# Binding a phage tail fibre domain along a strand edge

An exposed β-strand poses a chemical problem. Its backbone offers hydrogen bonds to almost any partner strand, so a binder must also suit the surrounding side chains, here a mixture of greasy, acidic and basic groups. The target is a phage tail fibre protein N-terminal domain-containing protein, and the binder is a 93-residue miniprotein. All structures and outcomes here are computed, and no experiment has confirmed them.

Target: MTDYANHTEAVVTLLARTKMMKARAGILPLPKITGIAFGDGGTDSDSQVLTPDGSQTELNHELLRKPIDRYTVLSDTKCRYECTLEKGELTGAYISEAALYDEEGDLVAIKNFLPKGKDSDLEMTIQMDDEF

Starting binder: MRERERRERFARFAESAYRLFDELRPELGITRLEIEDIPDDGSWEVYQEMNFDGDEDDEFGMYLHFGPDVLPANDEEVEALILRIFRLFAGVV

Predicted starting complex, target first:
């Protein structure tokens, strides 16, 4: 029996949680989310989605990172970030991992998912929510 | 007239794609597929929702945006485009 629908694995990083704790305590301000990093290391050699580790500080195989194009406040505790890969970007890649990163360059949230192809004649926009 | 033919062709494409999606959705890792015509510039897009298993409140997904020149001219091209799009969704090379 195979459980394959909605096969996305996710984690909020330990470092992000540490930064939130420090901001609450008044030690340091909380860095802003500035972009999304994209990679193709989110699955193993059998195309099974890997569970990201909360102690992870980088993607398994980062291909590109870009500033967000926009954000949308969805609720009192949720913000949606969007980033678009342009027609010429990552042509031929099969993306399987993505992460929000902050202005210090640190990953905040990581999602691994089944590979999604990017071609040269399309733009691809990813949506990633940051929820508290 | 040409716009009417385009809209009819797009509707046939979308209907066929939705039917194939219903047959393949367990293999795609996609909970919801939306195909939308953008009449302002003749472009169109496909949204693939990839929410966490069992988490209805955490929407995660990707839009694929196509220009007007990527629209099939006949029924054979409709089928080919559908297969191409689902290969992109499924990550099959």
């Amino acid at each position: 029996m195979t459980d394959y629908a909605n096969h996305t694995e996710a984690v909020v990083t330990l470092l992000a949680r540490t930064k939130m704790m420090k901001a609450r305590a008044g030690i340091l301000p909380l860095p802003k989310i500035t972009g999304i990093a994209f990679g193709d290391g989110g699955t193993d050699s059998d195309s099974q989605v890997l569970t990201p580790d909360g102690s992870q500080t980088e993607l398994n195989h980062e291909l590109l990172r870009k500033p967000i194009d926009r954000y949308t406040v969805l609720s009192d505790t949720k913000c949606r970030y969007e980033c678009t890969l342009e027609k010429g970007e990552l042509t031929g890649a099969y993306i399987s991992e993505a992460a929000l990163y902050d202005e210090e360059g640190d990953l905040v949230a990581i999602k691994n998912f089944l590979p999604k192809g990017k071609d040269s004649d399309l733009e691809m926009t990813i949506q990633m929510d940051d929820e508290f | 007239m040409r716009e009417r033919e385009r809209r009819e062709r797009f509707a046939r494409f979308a209907e066929s794609a939705y039917r194939l999606f219903d047959e393949l959705r367990p293999e795609l890792g996609i909970t919801r597929l939306e195909i939308e015509d953008i009449p302002d510039d003749g472009s169109w897009e496909v949204y693939q929702e990839m929410n966490f298993d069992g988490d209805e409140d955490d929407e995660f997904g990707m839009y694929l945006h196509f220009g007007p020149d990527v629209l099939p001219a006949n029924d054979e091209e409709v089928e080919a485009l559908i297969l191409r799009i689902f290969r992109l969704f499924a990550g099959v090379v």

Binder strand 3 pairs with the target strand around Glu123 to Gln127, while binder helix 2 meets the neighbouring target loop. Each round swaps binder residues in the working design, the best so far, which changes only when swaps are kept.

## The paired strand and its neighbours

Round 1. How do E59W, F60H and L64I rate as a change to binding?

Prediction: Neutral, most likely, and they are not kept. In strand 3, Trp59 gives up a salt bridge to target Arg80. His60 leaves the patch around target Phe113, Ile126 and Met128 and hydrogen-bonds to Arg80 instead, while Ile64 adds packing on target Leu122. The binder shifts, and its new contacts may offset the losses.

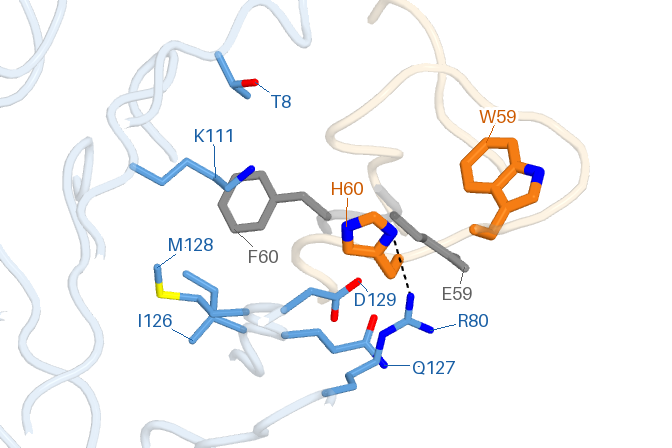
F60H and E59W near target Arg80, Ile126 and Met128, with old side chains gray, new ones orange and target residues blue. Throughout, dashed lines are the polar contacts of just the one model drawn; only those that persist from model to model count as bonds in the text.

Round 2. Does the variant with M50E and G61R bind more tightly than the working design?

Prediction: No, binding is weaker. In strand 2, Glu50 trades packing on target Lys116 for a salt bridge and loses a backbone hydrogen bond to target Thr8. Arg61 pairs with target Asp129 but approaches the like charge of target Arg80. Either swap could be responsible.

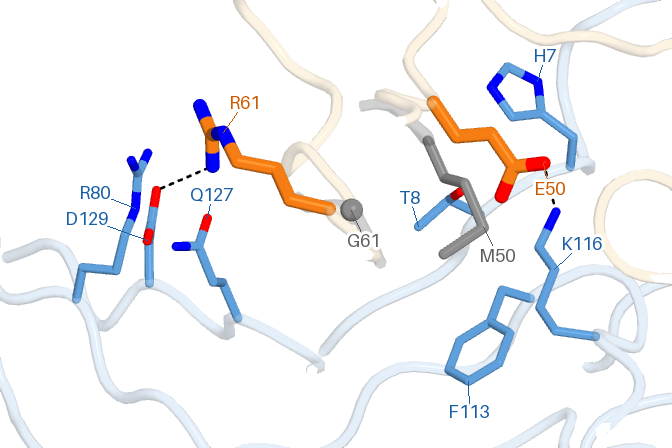
G61R and M50E with target Arg80, Lys116 and Asp129.

Round 3. Do F52P and M62R favour binding or disfavour it?

Prediction: They disfavour it. Phe52 in strand 2 rests on target Thr8, Ala10 and Lys111, whereas proline only grazes the surface. Arg62 gains a hydrogen bond to the backbone of target Gly117 but loses methionine's contact with target Phe113 and Ile126. Reduced nonpolar packing is a plausible cause.

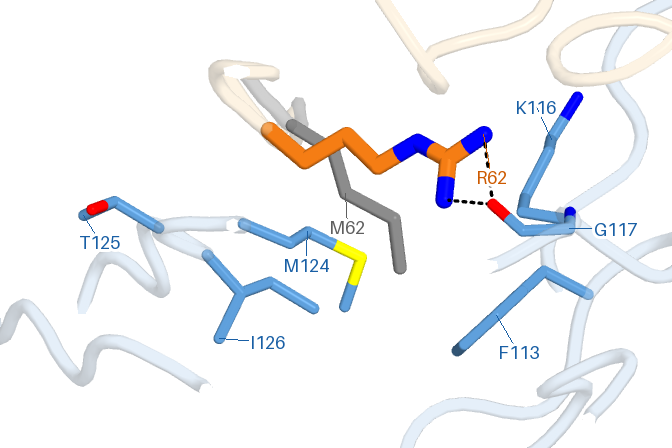
M62R among target Phe113, Gly117, Met124 and Ile126.

## The target's acidic loop and sheet face

Round 4. How does R84S rate?

Prediction: Harmful, most likely. From helix 2, Arg84 forms salt bridges with target Asp119 and Asp121. Short, uncharged serine holds no lasting contact, which suggests that this acidic loop needs a positive partner.

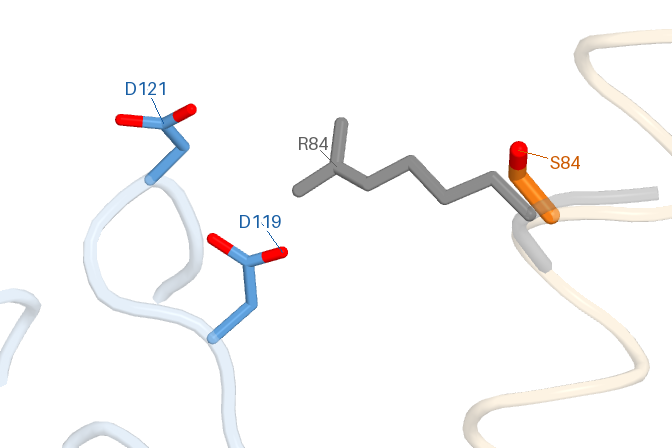
R84S beside target Asp119 and Asp121.

Round 5. Do P26N, D57E and M62A tighten binding?

Prediction: No, it weakens. The variant has no reliable modelled placement, so its contacts cannot be read. Originally, Pro26 in helix 1 skims target Ala5, loop residue Asp57 makes a backbone hydrogen bond with target Lys78, and Met62 lies against the nonpolar patch. Alanine would cover less of that patch, but its effect is not isolated.

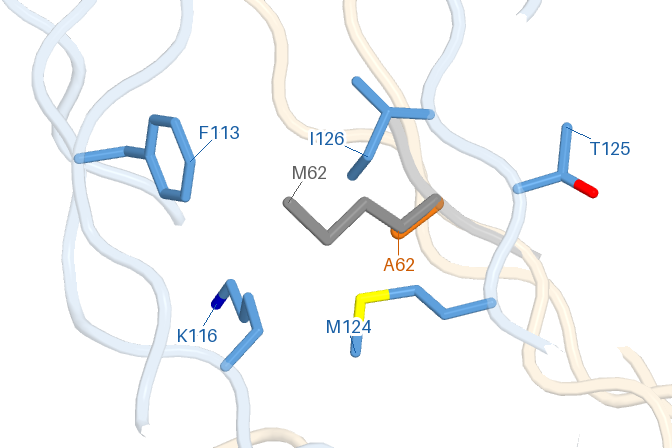
M62A with target Phe113, Met124 and Ile126.

Round 6. Do E59M and F60H help or hinder binding?

Prediction: They hinder it. The salt bridge to target Arg80 and the broad packing of Phe60 both disappear as the binder shifts. Unlike in round 1, His60 makes no hydrogen bond to Arg80, so little seems to compensate.

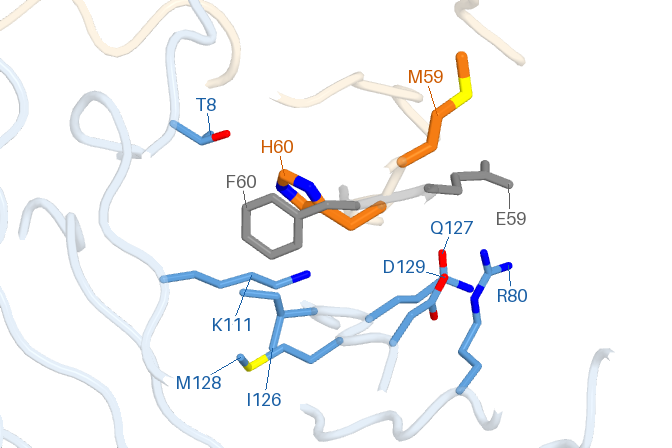
F60H and E59M with target Arg80, Gln127 and Asp129.

Round 7. What do L28M and F60L do to binding?

Prediction: They most likely harm it. Met28 in helix 1 loses the backbone hydrogen bond to target Lys116. Leu60 still touches target Lys111 and Phe113 but no longer packs against Ile126 or Met128. Leucine may be too small for this patch, though either swap could contribute.

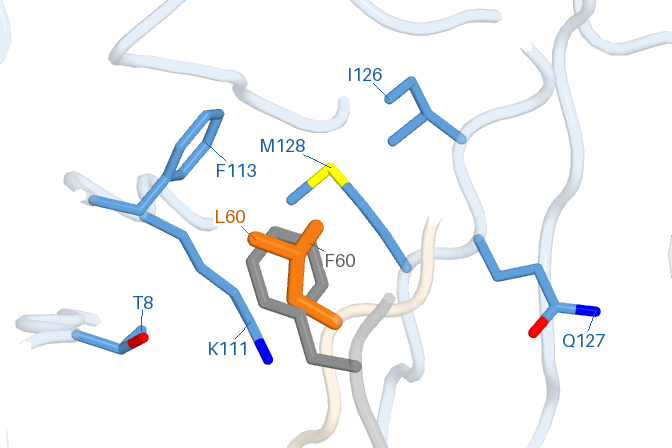
F60L with target Lys111, Phe113, Ile126 and Met128.

Round 8. Is binding tighter with Y47S, L88R and G91L?

Prediction: No, it is weaker. Leu88 in helix 2 and Gly91 just beyond it make backbone hydrogen bonds to target Gly117 and Pro115, respectively. Both bonds vanish, as does the packing of Leu88, and the binder moves. Ser47 in strand 2 also drops a faint contact with target Gln127. The target loop may not accommodate the new charge or bulk.

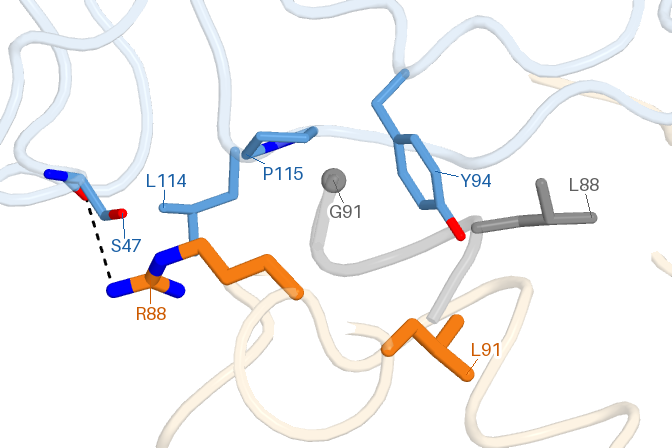
L88R and G91L near target Tyr94, Leu114 and Pro115, with the old binder overlaid on the new pose.

Round 9. Does R84A favour binding or disfavour it?

Prediction: It strongly disfavours it, and no dependable bound arrangement emerges. Like serine, alanine cannot replace the salt bridges to target Asp119 and Asp121. The contacts do not explain why it fares worse than serine.

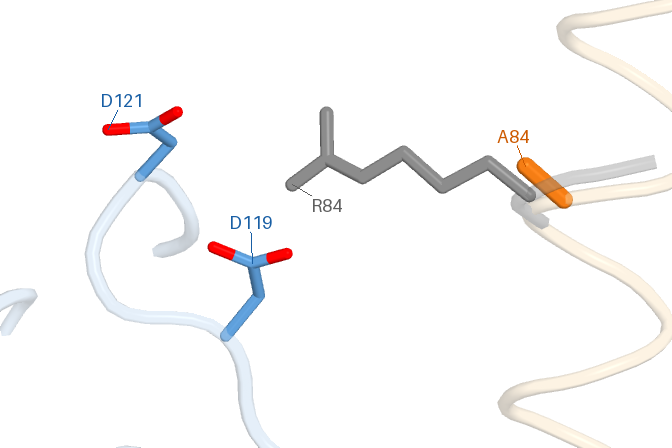
R84A beside target Asp119 and Asp121.

## The binder's loops and strands

Round 10. How does D53G rate?

Prediction: Neutral, most likely, and it is set aside. Loop residue Asp53 only brushes target Ala5 and Asn6, so glycine, which holds no contact, probably sacrifices little.

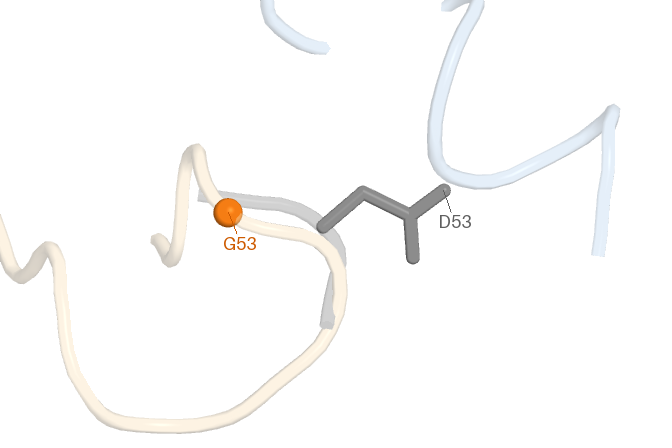
D53G, with the old binder overlaid on the new pose and no target residue near enough to draw.

Round 11. Does P26A give a tighter binder?

Prediction: No, a weaker one. A faint touch on target Ala5 goes, along with the backbone hydrogen bond from binder Leu28 to target Lys116. The effect may be indirect, since the contacts at position 26 hardly explain it.

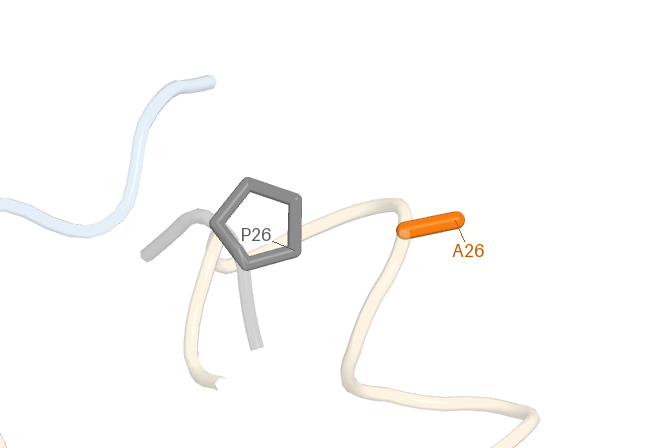
P26A, with the old binder overlaid on the new pose and no target residue within drawing range.

Round 12. Do Q48W and Y63W work for binding or against it?

Prediction: Against it. Trp48 in strand 2 loses glutamine's packing on target Lys116. Trp63 rests on target Thr125 but loses tyrosine's backbone pairing with it and the contact with target Gln127. The larger rings may disturb the fit between the strands.

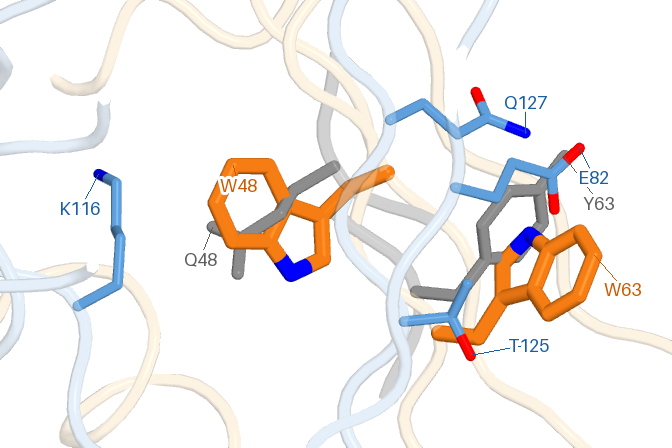
Y63W and Q48W with target Lys116, Thr125 and Gln127.

Round 13. How do D53N, E59T and G61R rate?

Prediction: Beneficial, most likely, and all three join the working design. Thr59 replaces the salt bridge to target Arg80 with hydrogen bonds to target Arg80, Lys111 and Asp129, including backbone pairing with Asp129. Arg61 keeps its backbone bond to target Gln127 despite the nearby charge of Arg80, and Asn53 just grazes target Ala10. Threonine suits β-strands and may extend the pairing, but no swap can be credited alone.

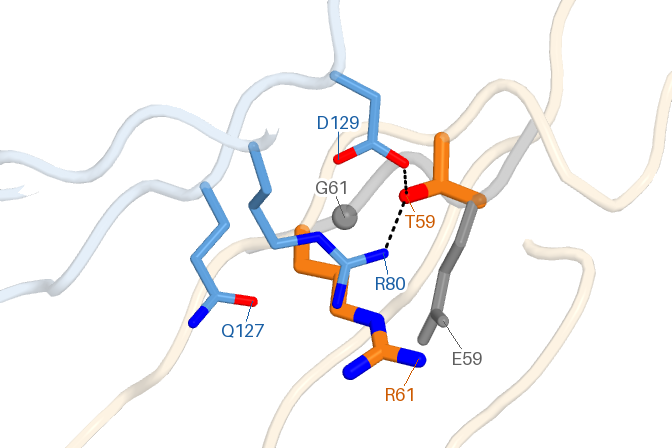
E59T and G61R with target Arg80, Gln127 and Asp129.

Round 14. Does the variant with L28K and F60W bind more tightly?

Prediction: No, it binds far more weakly. Lys28 loses the backbone hydrogen bond to target Lys116. Trp60 retains much of the nonpolar packing and bonds to the backbone of target Gln127, but leaves target Ala98, while binder Thr59 loses its bonds to target Arg80 and Lys111. The bigger ring, the added charge or both may be at fault.

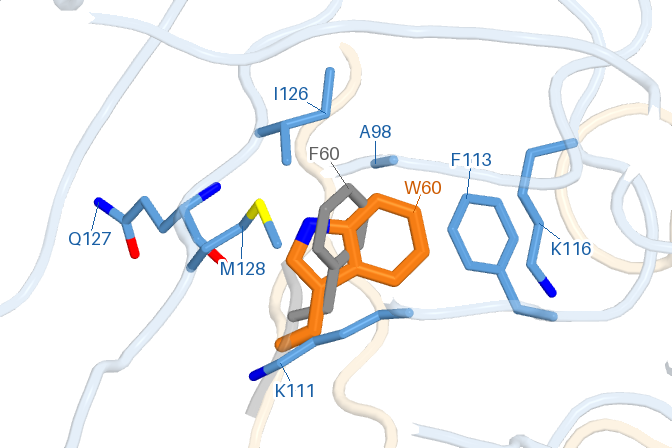
F60W among target Ala98, Phe113, Ile126 and Met128.

## The flanking helices and nearby charges

Round 15. Does P26E favour binding or disfavour it?

Prediction: Neither, it seems, and it is not kept. Proline now lightly touches target His7, whereas glutamate approaches the like charge of target Asp3 at no evident cost. Proline therefore appears replaceable, although alanine fares worse in the earlier design.

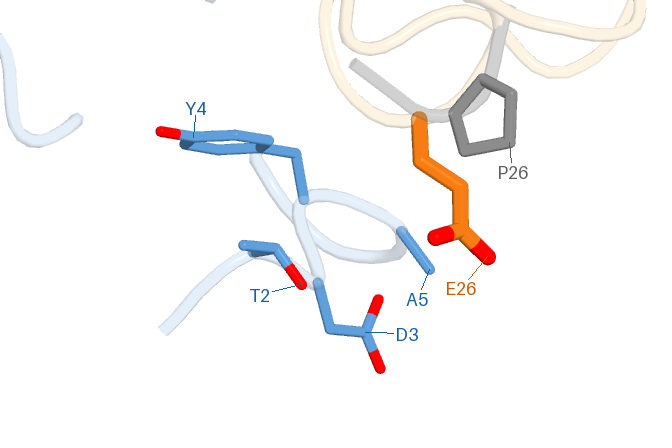
P26E near target Thr2, Asp3, Tyr4 and Ala5.

Round 16. How do D58L and R84K rate?

Prediction: Very harmful, most likely. In strand 3, Leu58 cannot maintain aspartate's salt bridge to target Lys111. Lys84 pairs with target Asp119 but loses arginine's contacts with Asp121 and Leu122. Both changes reduce charge pairing, and this round cannot separate them.

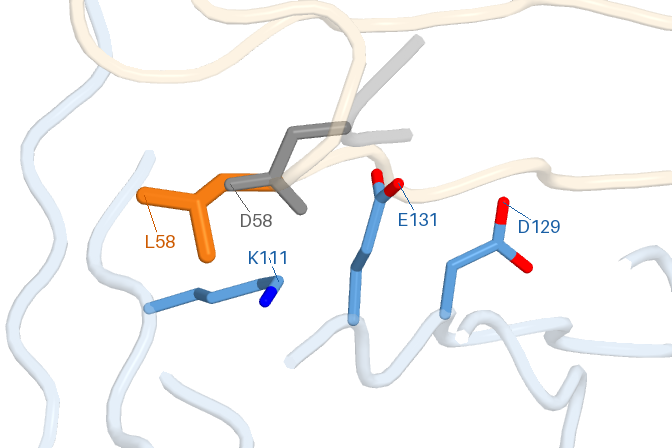
D58L with target Lys111, Asp129 and Glu131.

Round 17. Is binding tighter with V70T and R84K?

Prediction: Yes, and both swaps enter the working design. Loop position 70 has no lasting target contact before or after, and Lys84 pairs only with target Asp121, so the contacts do not explain the gain. Lysine is apparently acceptable here, which points to D58L as the likelier problem in round 16.

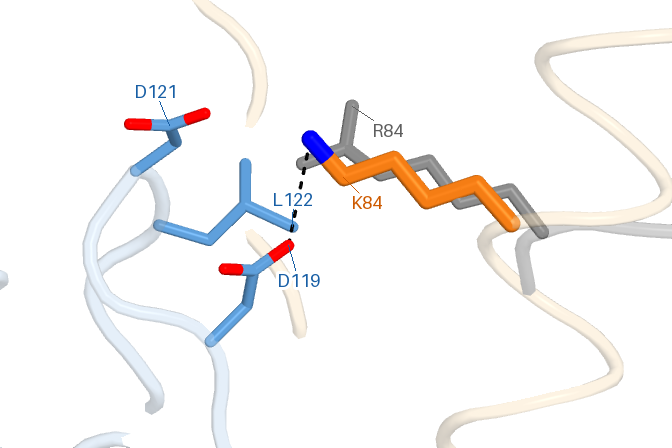
R84K with target Asp119, Asp121 and Leu122.

Round 18. Does F89L favour binding or disfavour it?

Prediction: It favours it, and the swap is kept. Position 89 in helix 2 retains its backbone hydrogen bond to target Lys116. Elsewhere, binder Arg61 gains packing on target Arg80 and Gln127, while binder Thr59 loses its bond to Arg80. The smaller side chain may let the binder settle differently, though no direct contact accounts for the improvement.

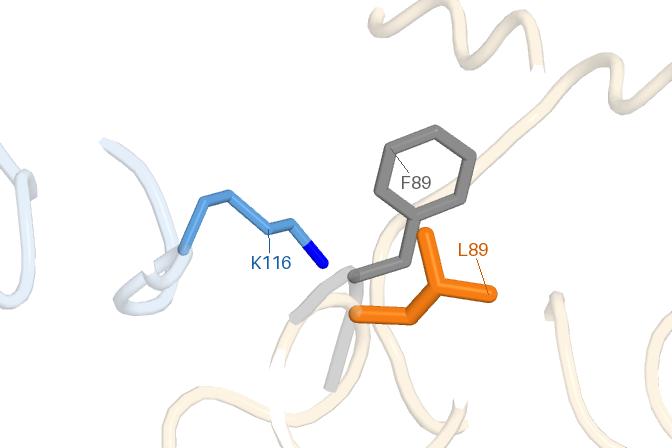
F89L beside target Lys116.

## The whole interface

The best design carries D53N, E59T, G61R, V70T, R84K and F89L. It is predicted to bind far better than the starting binder, with a confidently modelled interface in which Lys84 reaches both target Asp119 and Asp121.

Final binder: MRERERRERFARFAESAYRLFDELRPELGITRLEIEDIPDDGSWEVYQEMNFNGDEDDTFRMYLHFGPDTLPANDEEVEALILKIFRLLAGVV

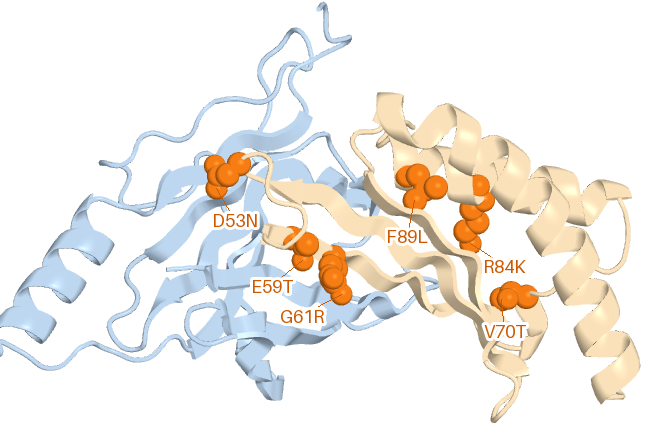
The final complex, with the target pale blue, the binder pale orange and side chains that differ from the start as orange spheres.

The predictions favour a binder strand whose positions 59, 61, 63 and 65 pair with target Asp129, Gln127, Thr125 and Glu123, with threonine a good fit at 59. Binder Phe60, Met62 and Leu64 cover the nonpolar stretch formed by target Phe113, Leu122, Met124, Ile126 and Met128, supported by binder Met50 and Phe52. Charges flank this core: an acid at binder position 58 for target Lys111, and lysine or arginine at 84 for the acidic loop. Binder Leu88 and Leu89 hold that loop through backbone bonds.

The clearest thing to avoid is a small, uncharged residue at binder position 84. With less certainty, since these swaps come in combinations, the predictions also argue against losing the acid at 58, resizing Phe60, putting charge at 50, 62 or 88, or adding bulk at 48, 63 or 91.